Substitutions in a minibinder against a Microbacteriaceae AAA ATPase

The target is a Microbacteriaceae protein of the ATPase family associated with various cellular activities (AAA), possibly a single domain of it.

Target sequence: MDDSVRLASDLAQVARLATTGAEADLRLLLARLIRRYRSKFPDLSAELIAILETPRSAPTRTATRPTESRPPESGNESAGLAILRSWDPMEAVEDPVLSQPLRTQLQNLIAERSRAEELRARGLEPASSAIFVGPPGVGKTRAARWIANQLGMPLYSLDLTAVMSSRLGQSGANLRYALDFAKSTPSVLFLDEIDSIAKKRADPADVGELKRLVTIMLQELDEWPSSSLLLAATNHPELVDPALWRRFGAEVKFEMPSTDLVKVSIRRFLRDDLMQFENYVETLSKVLDGRSFSDIERSVESMRKALTLGAGTPGEIVAEFVAGGASAMTRAERISFAVELAERTSLSQHQIARMTAVSRDTIRKHSKISSLGEN

Starting binder sequence: MAEILRRKMAKHPRFFPNVTDDDQEFYELLFTEFFKATGDHREAFDYLVMFVLFYQGDKEEDNN

In silico complex, binder last:
Amino acid sequence: MDDSVRLASDLAQVARLATTGAEADLRLLLARLIRRYRSKFPDLSAELIAILETPRSAPTRTATRPTESRPPESGNESAGLAILRSWDPMEAVEDPVLSQPLRTQLQNLIAERSRAEELRARGLEPASSAIFVGPPGVGKTRAARWIANQLGMPLYSLDLTAVMSSRLGQSGANLRYALDFAKSTPSVLFLDEIDSIAKKRADPADVGELKRLVTIMLQELDEWPSSSLLLAATNHPELVDPALWRRFGAEVKFEMPSTDLVKVSIRRFLRDDLMQFENYVETLSKVLDGRSFSDIERSVESMRKALTLGAGTPGEIVAEFVAGGASAMTRAERISFAVELAERTSLSQHQIARMTAVSRDTIRKHSKISSLGEN
Amino acid sequence: MAEILRRKMAKHPRFFPNVTDDDQEFYELLFTEFFKATGDHREAFDYLVMFVLFYQGDKEEDNN
């Protein structure tokens, strides 16, 4: 950057902060300028040091006094408590559907804390923090609830997006208050969307509050008590500040469900309706392959509602669902399902062909082959 | 003030690798000035760490 352009920008920032900013932010800017110009303009840097050291003639006005306003949505309450959601540790939590490696990893986090005295006797400590990484809908929040339930600890959830919506210089104080509250008793604290600290600020000139949030998180990760557990989650690991990564005690990767886990999930989400849909679980697993647990759950719930409301037989309900998702299946899979529909439902071959994108001639041909049996 | 800063720095060695005597002197100045502005040692340390993480290498001090 050209020196004259940089100096002009710095002068504008000084003027802005001097007239409207918090004194701490002005002092931070002065510290930046002292270091920025130490080599090129040593006389300026020395003068800025002298200015920084000048005693105040009146009581220091903090930015928090006249501009310490709660976010409008918070009203009169402490904004820190307003952004925390809690779950009762005694509330039943169904065991999550997990791959074996992921289950083992989570069970080890739980075991470290359940057996903390054994670890300490050997000079070790339980991991005080972990980061959950994976796409949306793969069970990160449910796993956090399950861990807290298994540990018999309250779960607190902090929405970092809500913290970031505090535009009045209060987001750091609100974050600190919420973290202090969560540390006051043994608990599990869940920080969803930790990448929001790095993702929402691109301009370094006006994002001092975002940098303060990262700074607070780095300090808290260094100091998080082993009697509590801090869990963070991100859908976008590439957006997370690299310094945060090195501070977590464990990294836990959540992946889209494997084909086997898709089937397990479908059976679980069918609940009391499993017997009625059992013949279609294989087909549903093909259509829902590659989907998140949340997507699978929503799809199965939709089918259960259709059954309850009398919209059709299980086969008809599944056929209609497959019609919307036939492109997710191979031709061989669509043929197999079309034959199954022809055998198990009263749907016409025209309807089956439309729903499966398989020609009626192909359905008839494979139905005859299938019906030949091994006599 | 210096004692409080040294204790906080000791708890967070990852922020302060290879601190020279010049650096230590400057950090003590900054911590004092941030405390004057904030009234709170934790908040003052937050600002010092922000400086160290985001602004200490700010720029061309490396001299082209």

All structures and binding effects here are computed, not measured, and may be mistaken.

The first trial is p.Asn63Asp, in the binder's tail, where Asn63 only grazes target Ser39. Predicted binding by the variant resembles that of the starting design, which remains the current lead. Asp63 finds no lasting partner, and a new salt bridge between binder Asp62 and target Arg6 brings no evident benefit.

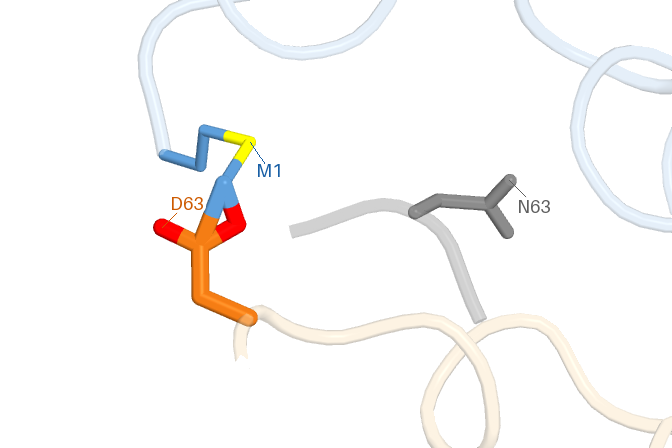
p.Asn63Asp near target Met1, with the old binder laid onto the new pose, the old side chain gray, the new one orange and the target blue. Only one of the repeated predictions is pictured each time, with dashes for its possible hydrogen bonds; the text goes by what most predictions agree on, which may be fewer bonds.

Next comes p.Thr38Asn + p.Arg42Tyr. Binder Thr38 brushes target Ala24 and Thr62, while binder Arg42 forms salt bridges with target Asp180 and Glu220, close to the positive Arg176 and Lys183. As far as predicted binding goes, the pair is neutral, and it is not kept. The pose shifts, Asn38 skims target Arg56, and Tyr42 has no stable contact. Losing attraction and repulsion together may roughly cancel out.

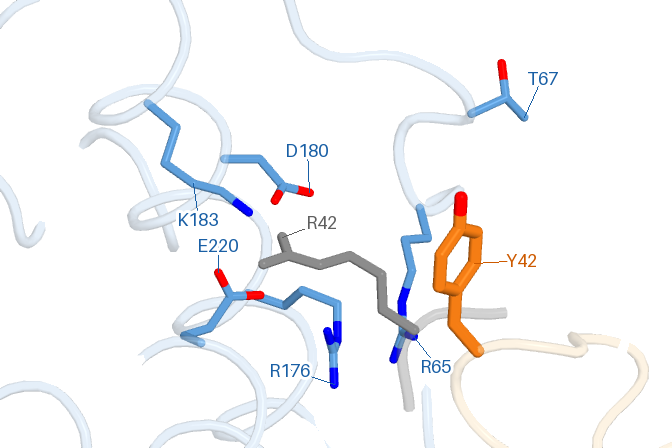
p.Arg42Tyr with target Arg176, Asp180, Lys183 and Glu220.

In the binder's third helix, p.Phe51Tyr adds a hydroxyl to a ring resting on target Leu28, Ala31 and Arg35. It leaves the binder's modelled hold on the target tighter, and the variant becomes the current lead. Tyr51 lies against target Ala31 and Arg32, and the pose shifts, bringing binder Asp22 into a salt bridge with target Arg35. A ring with a polar tip may suit this arginine-lined surface. The previous trial makes the same bridge without a gain, so that alone is an unlikely explanation.

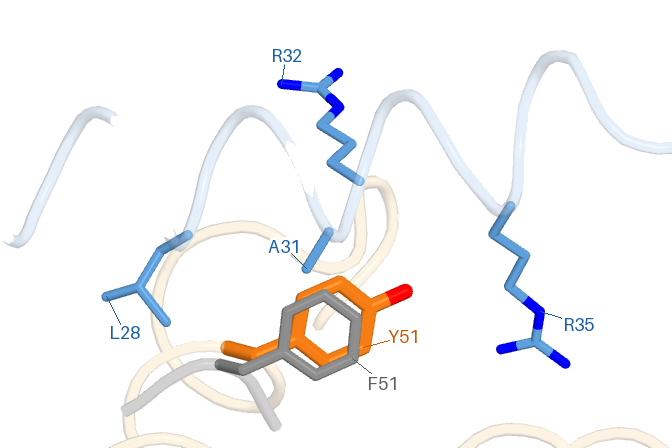
p.Phe51Tyr with target Leu28, Ala31, Arg32 and Arg35.

The trial p.Phe15Met + p.Phe26Glu replaces two binder rings. Phe15, in a loop, touches target Leu218, Gln219 and Arg247, and Phe26, in the second helix, touches target Ile34 and Arg35. This double substitution is predicted to weaken binding and is dropped. The variant cannot be placed reliably on the target, so its contacts are unknown. Lost nonpolar packing is a plausible cause, though this trial cannot say at which position.

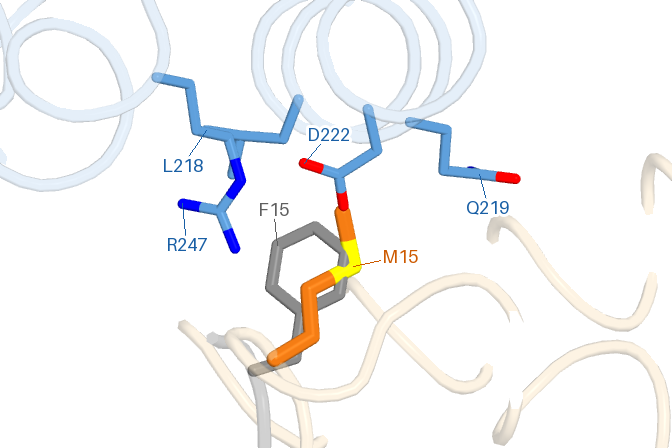
p.Phe15Met with target Leu218, Gln219, Asp222 and Arg247.

At the binder's C-terminus, p.Asn64Phe replaces a residue with no regular partner on the target. For this binder, it is predicted to be binding-neutral, and the current lead stands. Phe64 does settle against target Arg6, but a contact made by a presumably mobile tail may be worth little.

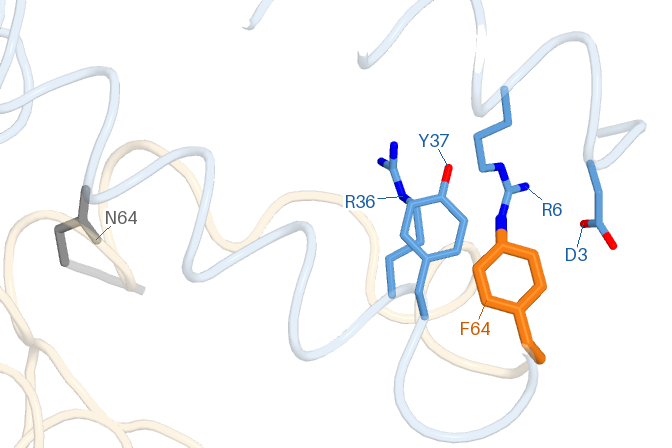
p.Asn64Phe with target Asp3, Arg6, Arg36 and Tyr37, the old binder laid onto the new pose.

Back in the third helix, p.Asp46Tyr changes a binder residue that forms salt bridges with target Arg176 and Arg212 and a hydrogen bond with Gln219. Computed binding by the variant trails that of the current lead, so Asp46 stays. No trustworthy pose emerges. A small acid seems well matched to these arginines, whereas tyrosine removes the charge and may crowd the site.

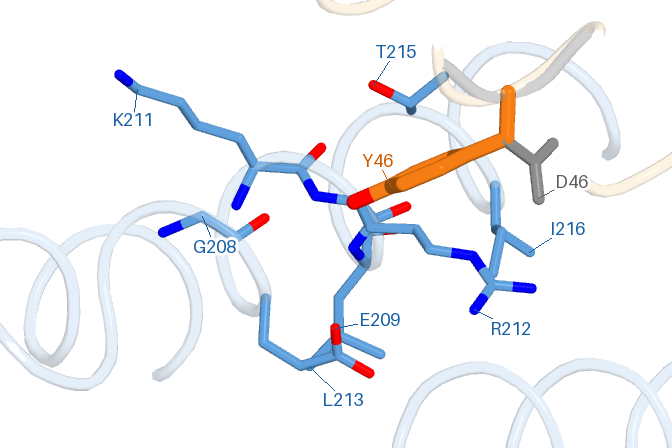
p.Asp46Tyr with target Gly208, Lys211, Arg212, Thr215 and Ile216, the variant laid onto the earlier design's pose.

In p.Phe15Tyr + p.Asp22Tyr, the binder ring beside target Leu218, Gln219 and Arg247 changes along with the acid that pairs with target Arg35 and Arg38. As far as binding goes, the combination is expected to be detrimental, and it is set aside. Its placement on the target is uncertain. Tyr22 cannot form the old salt bridges, which may explain the decline, although Tyr15 could contribute.

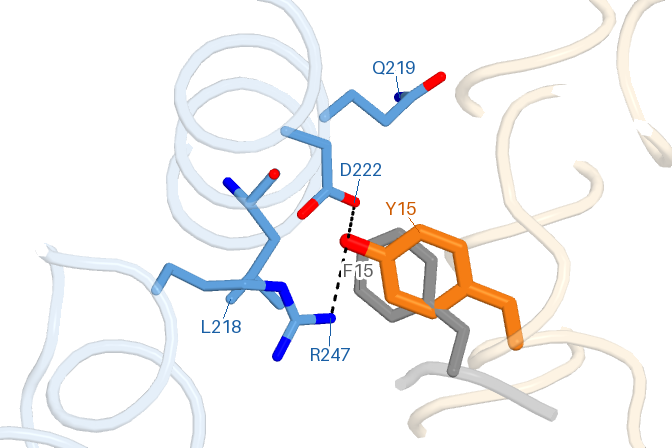
p.Phe15Tyr with target Leu218, Gln219, Asp222 and Arg247.

The next trial is p.Glu33Ala + p.Phe54Tyr. Binder Glu33 lies against target Ile49, Leu52 and the likewise negative Glu53, and binder Phe54 leans on target Lys211. The pair leaves the predicted hold far tighter, and both substitutions enter the current lead. Ala33 still touches target Glu53, while Tyr54 keeps the Lys211 contact and adds a hydrogen bond to target Asp241. Binder Phe26 also reaches target Arg38. Relief of charge repulsion and the new bond are both reasonable explanations, and their shares cannot be separated.

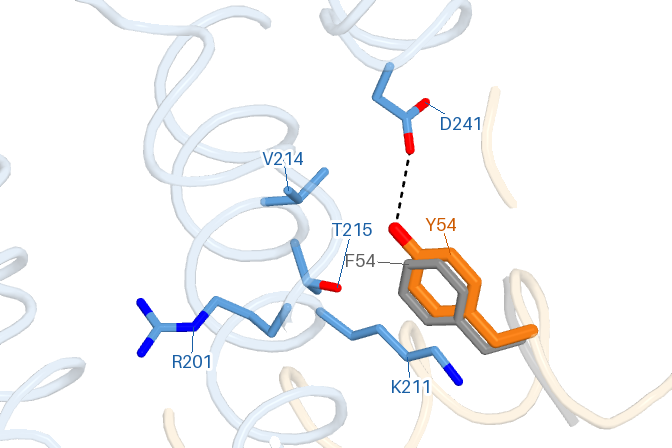
p.Phe54Tyr with target Lys211, Val214, Thr215 and Asp241.

With p.Lys36Arg + p.Asn63Gln, the binder changes at a lysine salt-bridged to target Glu53 and at a tail residue with no persistent contact. These conservative substitutions leave modelled binding as it is, and neither is adopted. Arg36 makes the same bridge and Gln63 stays free, so the target probably sees much the same chemistry.

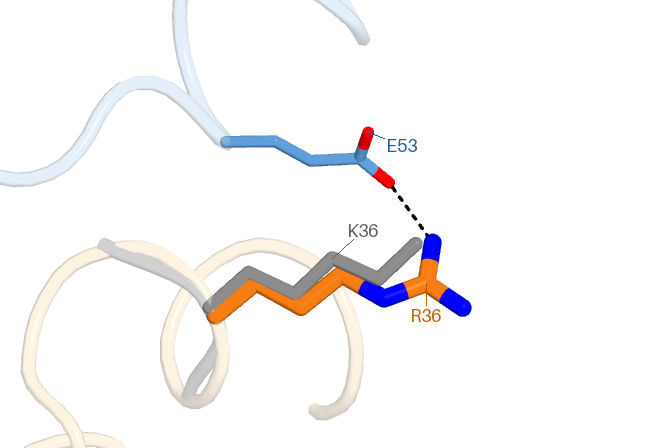
p.Lys36Arg with target Glu53.

Now p.Phe26Glu is tried alone, with the binder's ring lying across target Ile34, Arg35 and Arg38. It hinders predicted binding, and Phe26 is retained. Glu26 forms a salt bridge with target Arg35 but gives up Ile34 and Arg38, and binder Asp22 loses its bridges to those arginines. The new acid may compete with its neighbor while sacrificing useful nonpolar contact.

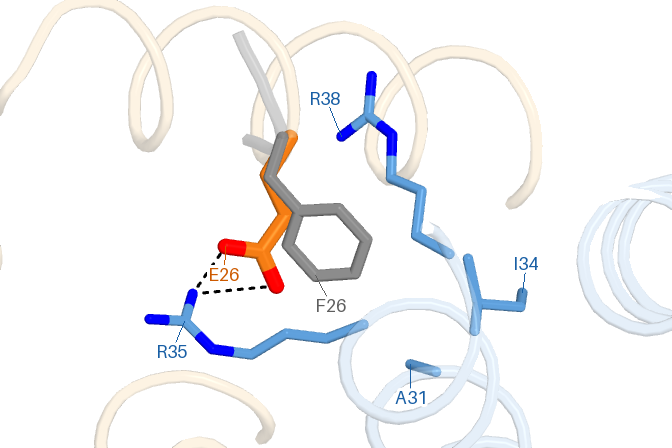
p.Phe26Glu with target Ala31, Ile34, Arg35 and Arg38.

The substitution p.Phe15Val shrinks the binder's loop residue, which now rests on target Leu218 and Gln219. Predicted binding resembles that of the current lead, which is unchanged. Val15 makes only glancing contact with target Arg247, so the ring appears dispensable here. That points toward Glu26 and Tyr22 as the trouble in the earlier pairs, although methionine and tyrosine need not behave like valine.

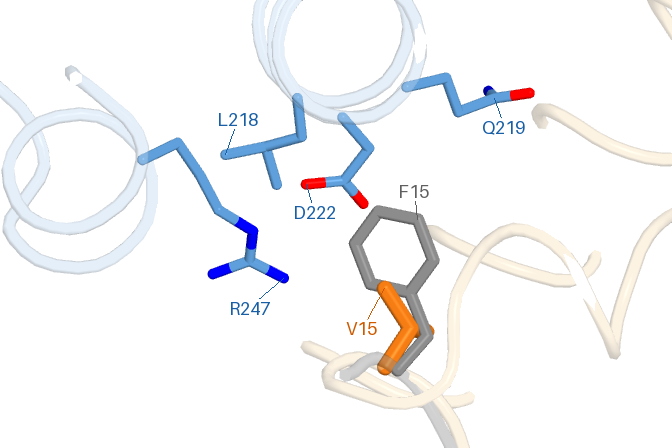
p.Phe15Val with target Leu218, Gln219, Asp222 and Arg247.

In the third helix, p.Tyr47Gln removes a binder ring that contacts target Leu28 and Arg212. In terms of computed binding it is neutral, and it is not carried forward. Gln47 just brushes target Arg27 and Leu28, which suggests that the tyrosine's packing adds little.

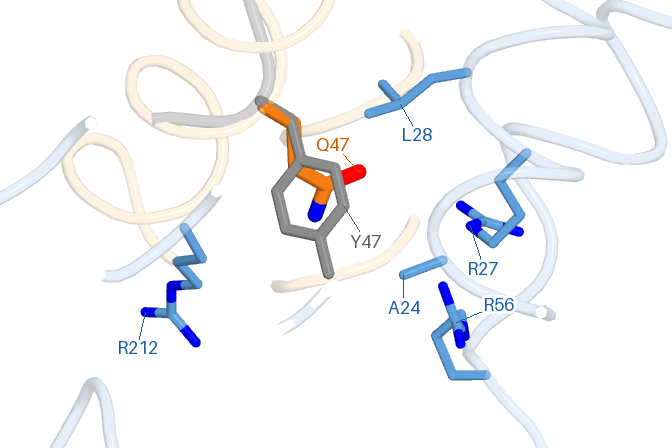
p.Tyr47Gln with target Ala24, Arg27, Leu28, Arg56 and Arg212.

Then comes p.Ala37Val + p.Met50Gln. Binder Ala37 touches target Glu53, and binder Met50 nestles among target Leu28, Gly208, Lys211, Arg212 and Thr215. The pair leaves the modelled hold looser than the current lead's and is discarded. Val37 adds contact with target Arg27 and Pro55, while Gln50 loses target Gly208 and Lys211. A polar amide may fill this enclosed spot less well than methionine, but valine, a poor helix former, could share the blame.

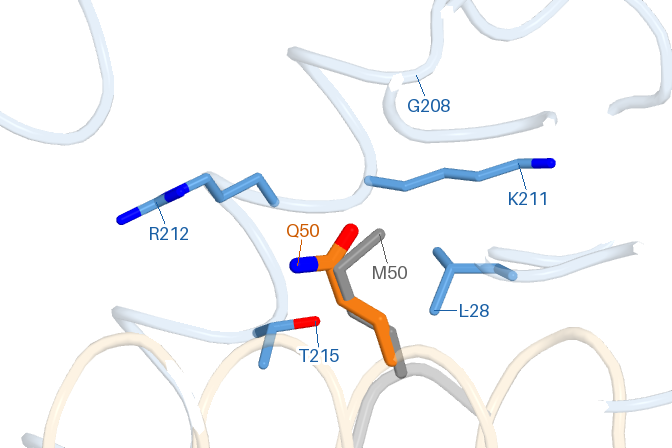
p.Met50Gln with target Leu28, Gly208, Lys211, Arg212 and Thr215.

The same binder alanine, beside target Glu53, changes alone in p.Ala37Asn. This polar substitution is predicted to strengthen binding, and it joins the current lead. Asn37 hydrogen-bonds to the backbone of target Thr54, and its own backbone bonds to that of target Arg56. The amide probably helps secure a target loop whose backbone groups are free to pair, even as binder Phe26 slips off target Arg38.

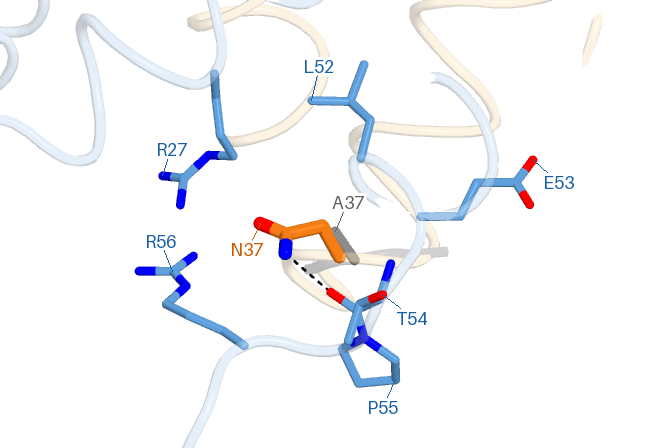
p.Ala37Asn with target Glu53, Thr54, Pro55 and Arg56.

In the binder's tail, p.Glu61Asp shortens an acid that has no settled contact with the target. It is expected to be binding-neutral and is not kept. Asp61 is equally unengaged, and with the charge preserved there is little reason for a difference.

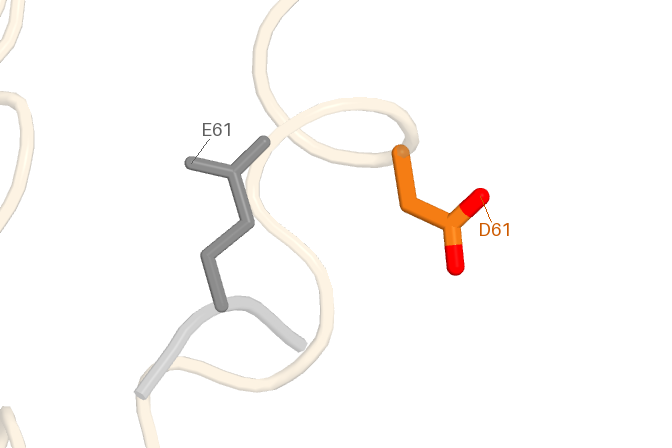
p.Glu61Asp, the old binder laid onto the new pose, with no target residue near enough to draw.

The trial p.Lys11Glu + p.Phe26Glu alters binder Lys11, in the first helix at the fringe of target Asp222 and Glu223, and the binder ring on target Ile34 and Arg35. Predicted binding falls far behind that of the current lead, and the pair is rejected. Glu26 again pairs with target Arg35 while binder Asp22 loses its bridges, and Glu11 sits near the negative target Glu223. A new hydrogen bond from binder Asn37 to target Arg27 does not compensate. Repulsion at Glu11 may deepen the loss seen with p.Phe26Glu alone, though that trial uses an earlier lead.

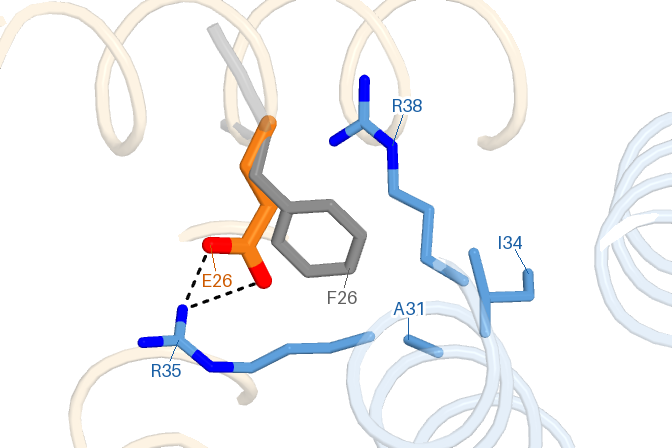
p.Phe26Glu with target Ala31, Ile34, Arg35 and Arg38.

Just past the third helix, p.Gln56Asp changes a binder residue hydrogen-bonded to target Arg35. As far as predicted binding goes, it is neutral, so Gln56 stays. Asp56 forms a salt bridge with the same arginine, binder Phe26 regains target Arg38, and binder Phe15 loses target Arg247. Exchanging one polar link for another may yield little net gain.

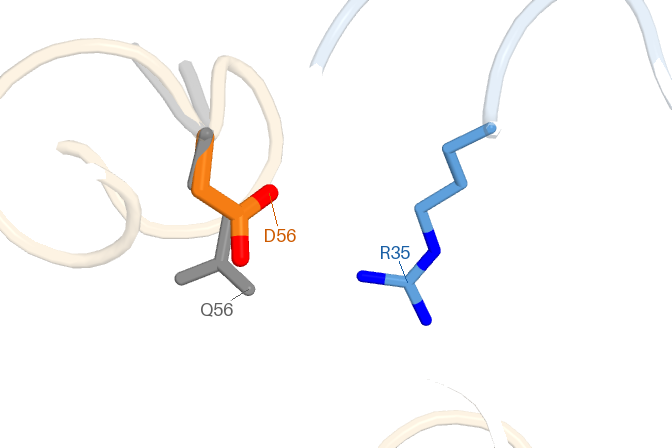
p.Gln56Asp with target Arg35.

The best design overall carries p.Glu33Ala + p.Ala37Asn + p.Phe51Tyr + p.Phe54Tyr. It is predicted to bind far better than the starting design, and its interface is modelled with confidence.

Final binder sequence: MAEILRRKMAKHPRFFPNVTDDDQEFYELLFTAFFKNTGDHREAFDYLVMYVLYYQGDKEEDNN

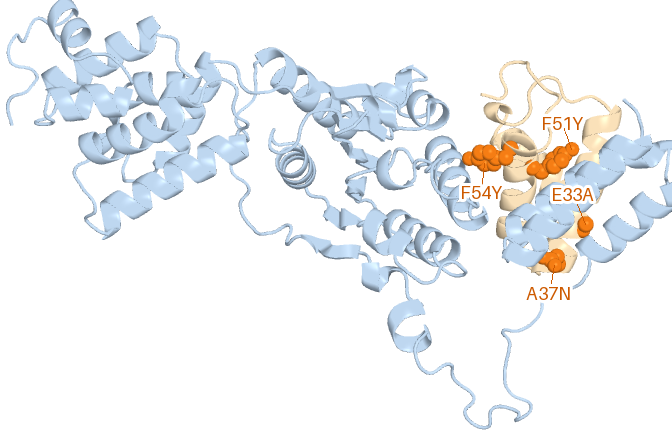
The whole final complex, with the target pale blue, the binder pale orange and the side chains that differ from the start as orange spheres.

Against this target, the predictions favor an interface carried mainly by the binder's second and third helices. They favor phenylalanine at binder position 26 against target Ile34 and Arg35, tyrosine at 51 against target Ala31 and Arg32, and asparagine at 37 to bond with the target's loop backbone. Aspartate suits position 46, facing target Arg176 and Arg212. On the less direct evidence of paired substitutions, they also favor an acid at 22, methionine at 50, and a small uncharged residue at 33 together with tyrosine at 54, although that tyrosine's bond to target Asp241 does not persist in the final model.

The predictions argue against tyrosine at binder position 46, against glutamate at 26 even though it gains a salt bridge, and probably against acids facing target Glu53 or Glu223. They are largely indifferent to the rings at binder positions 15 and 47 and to the substitutions tried in the tail.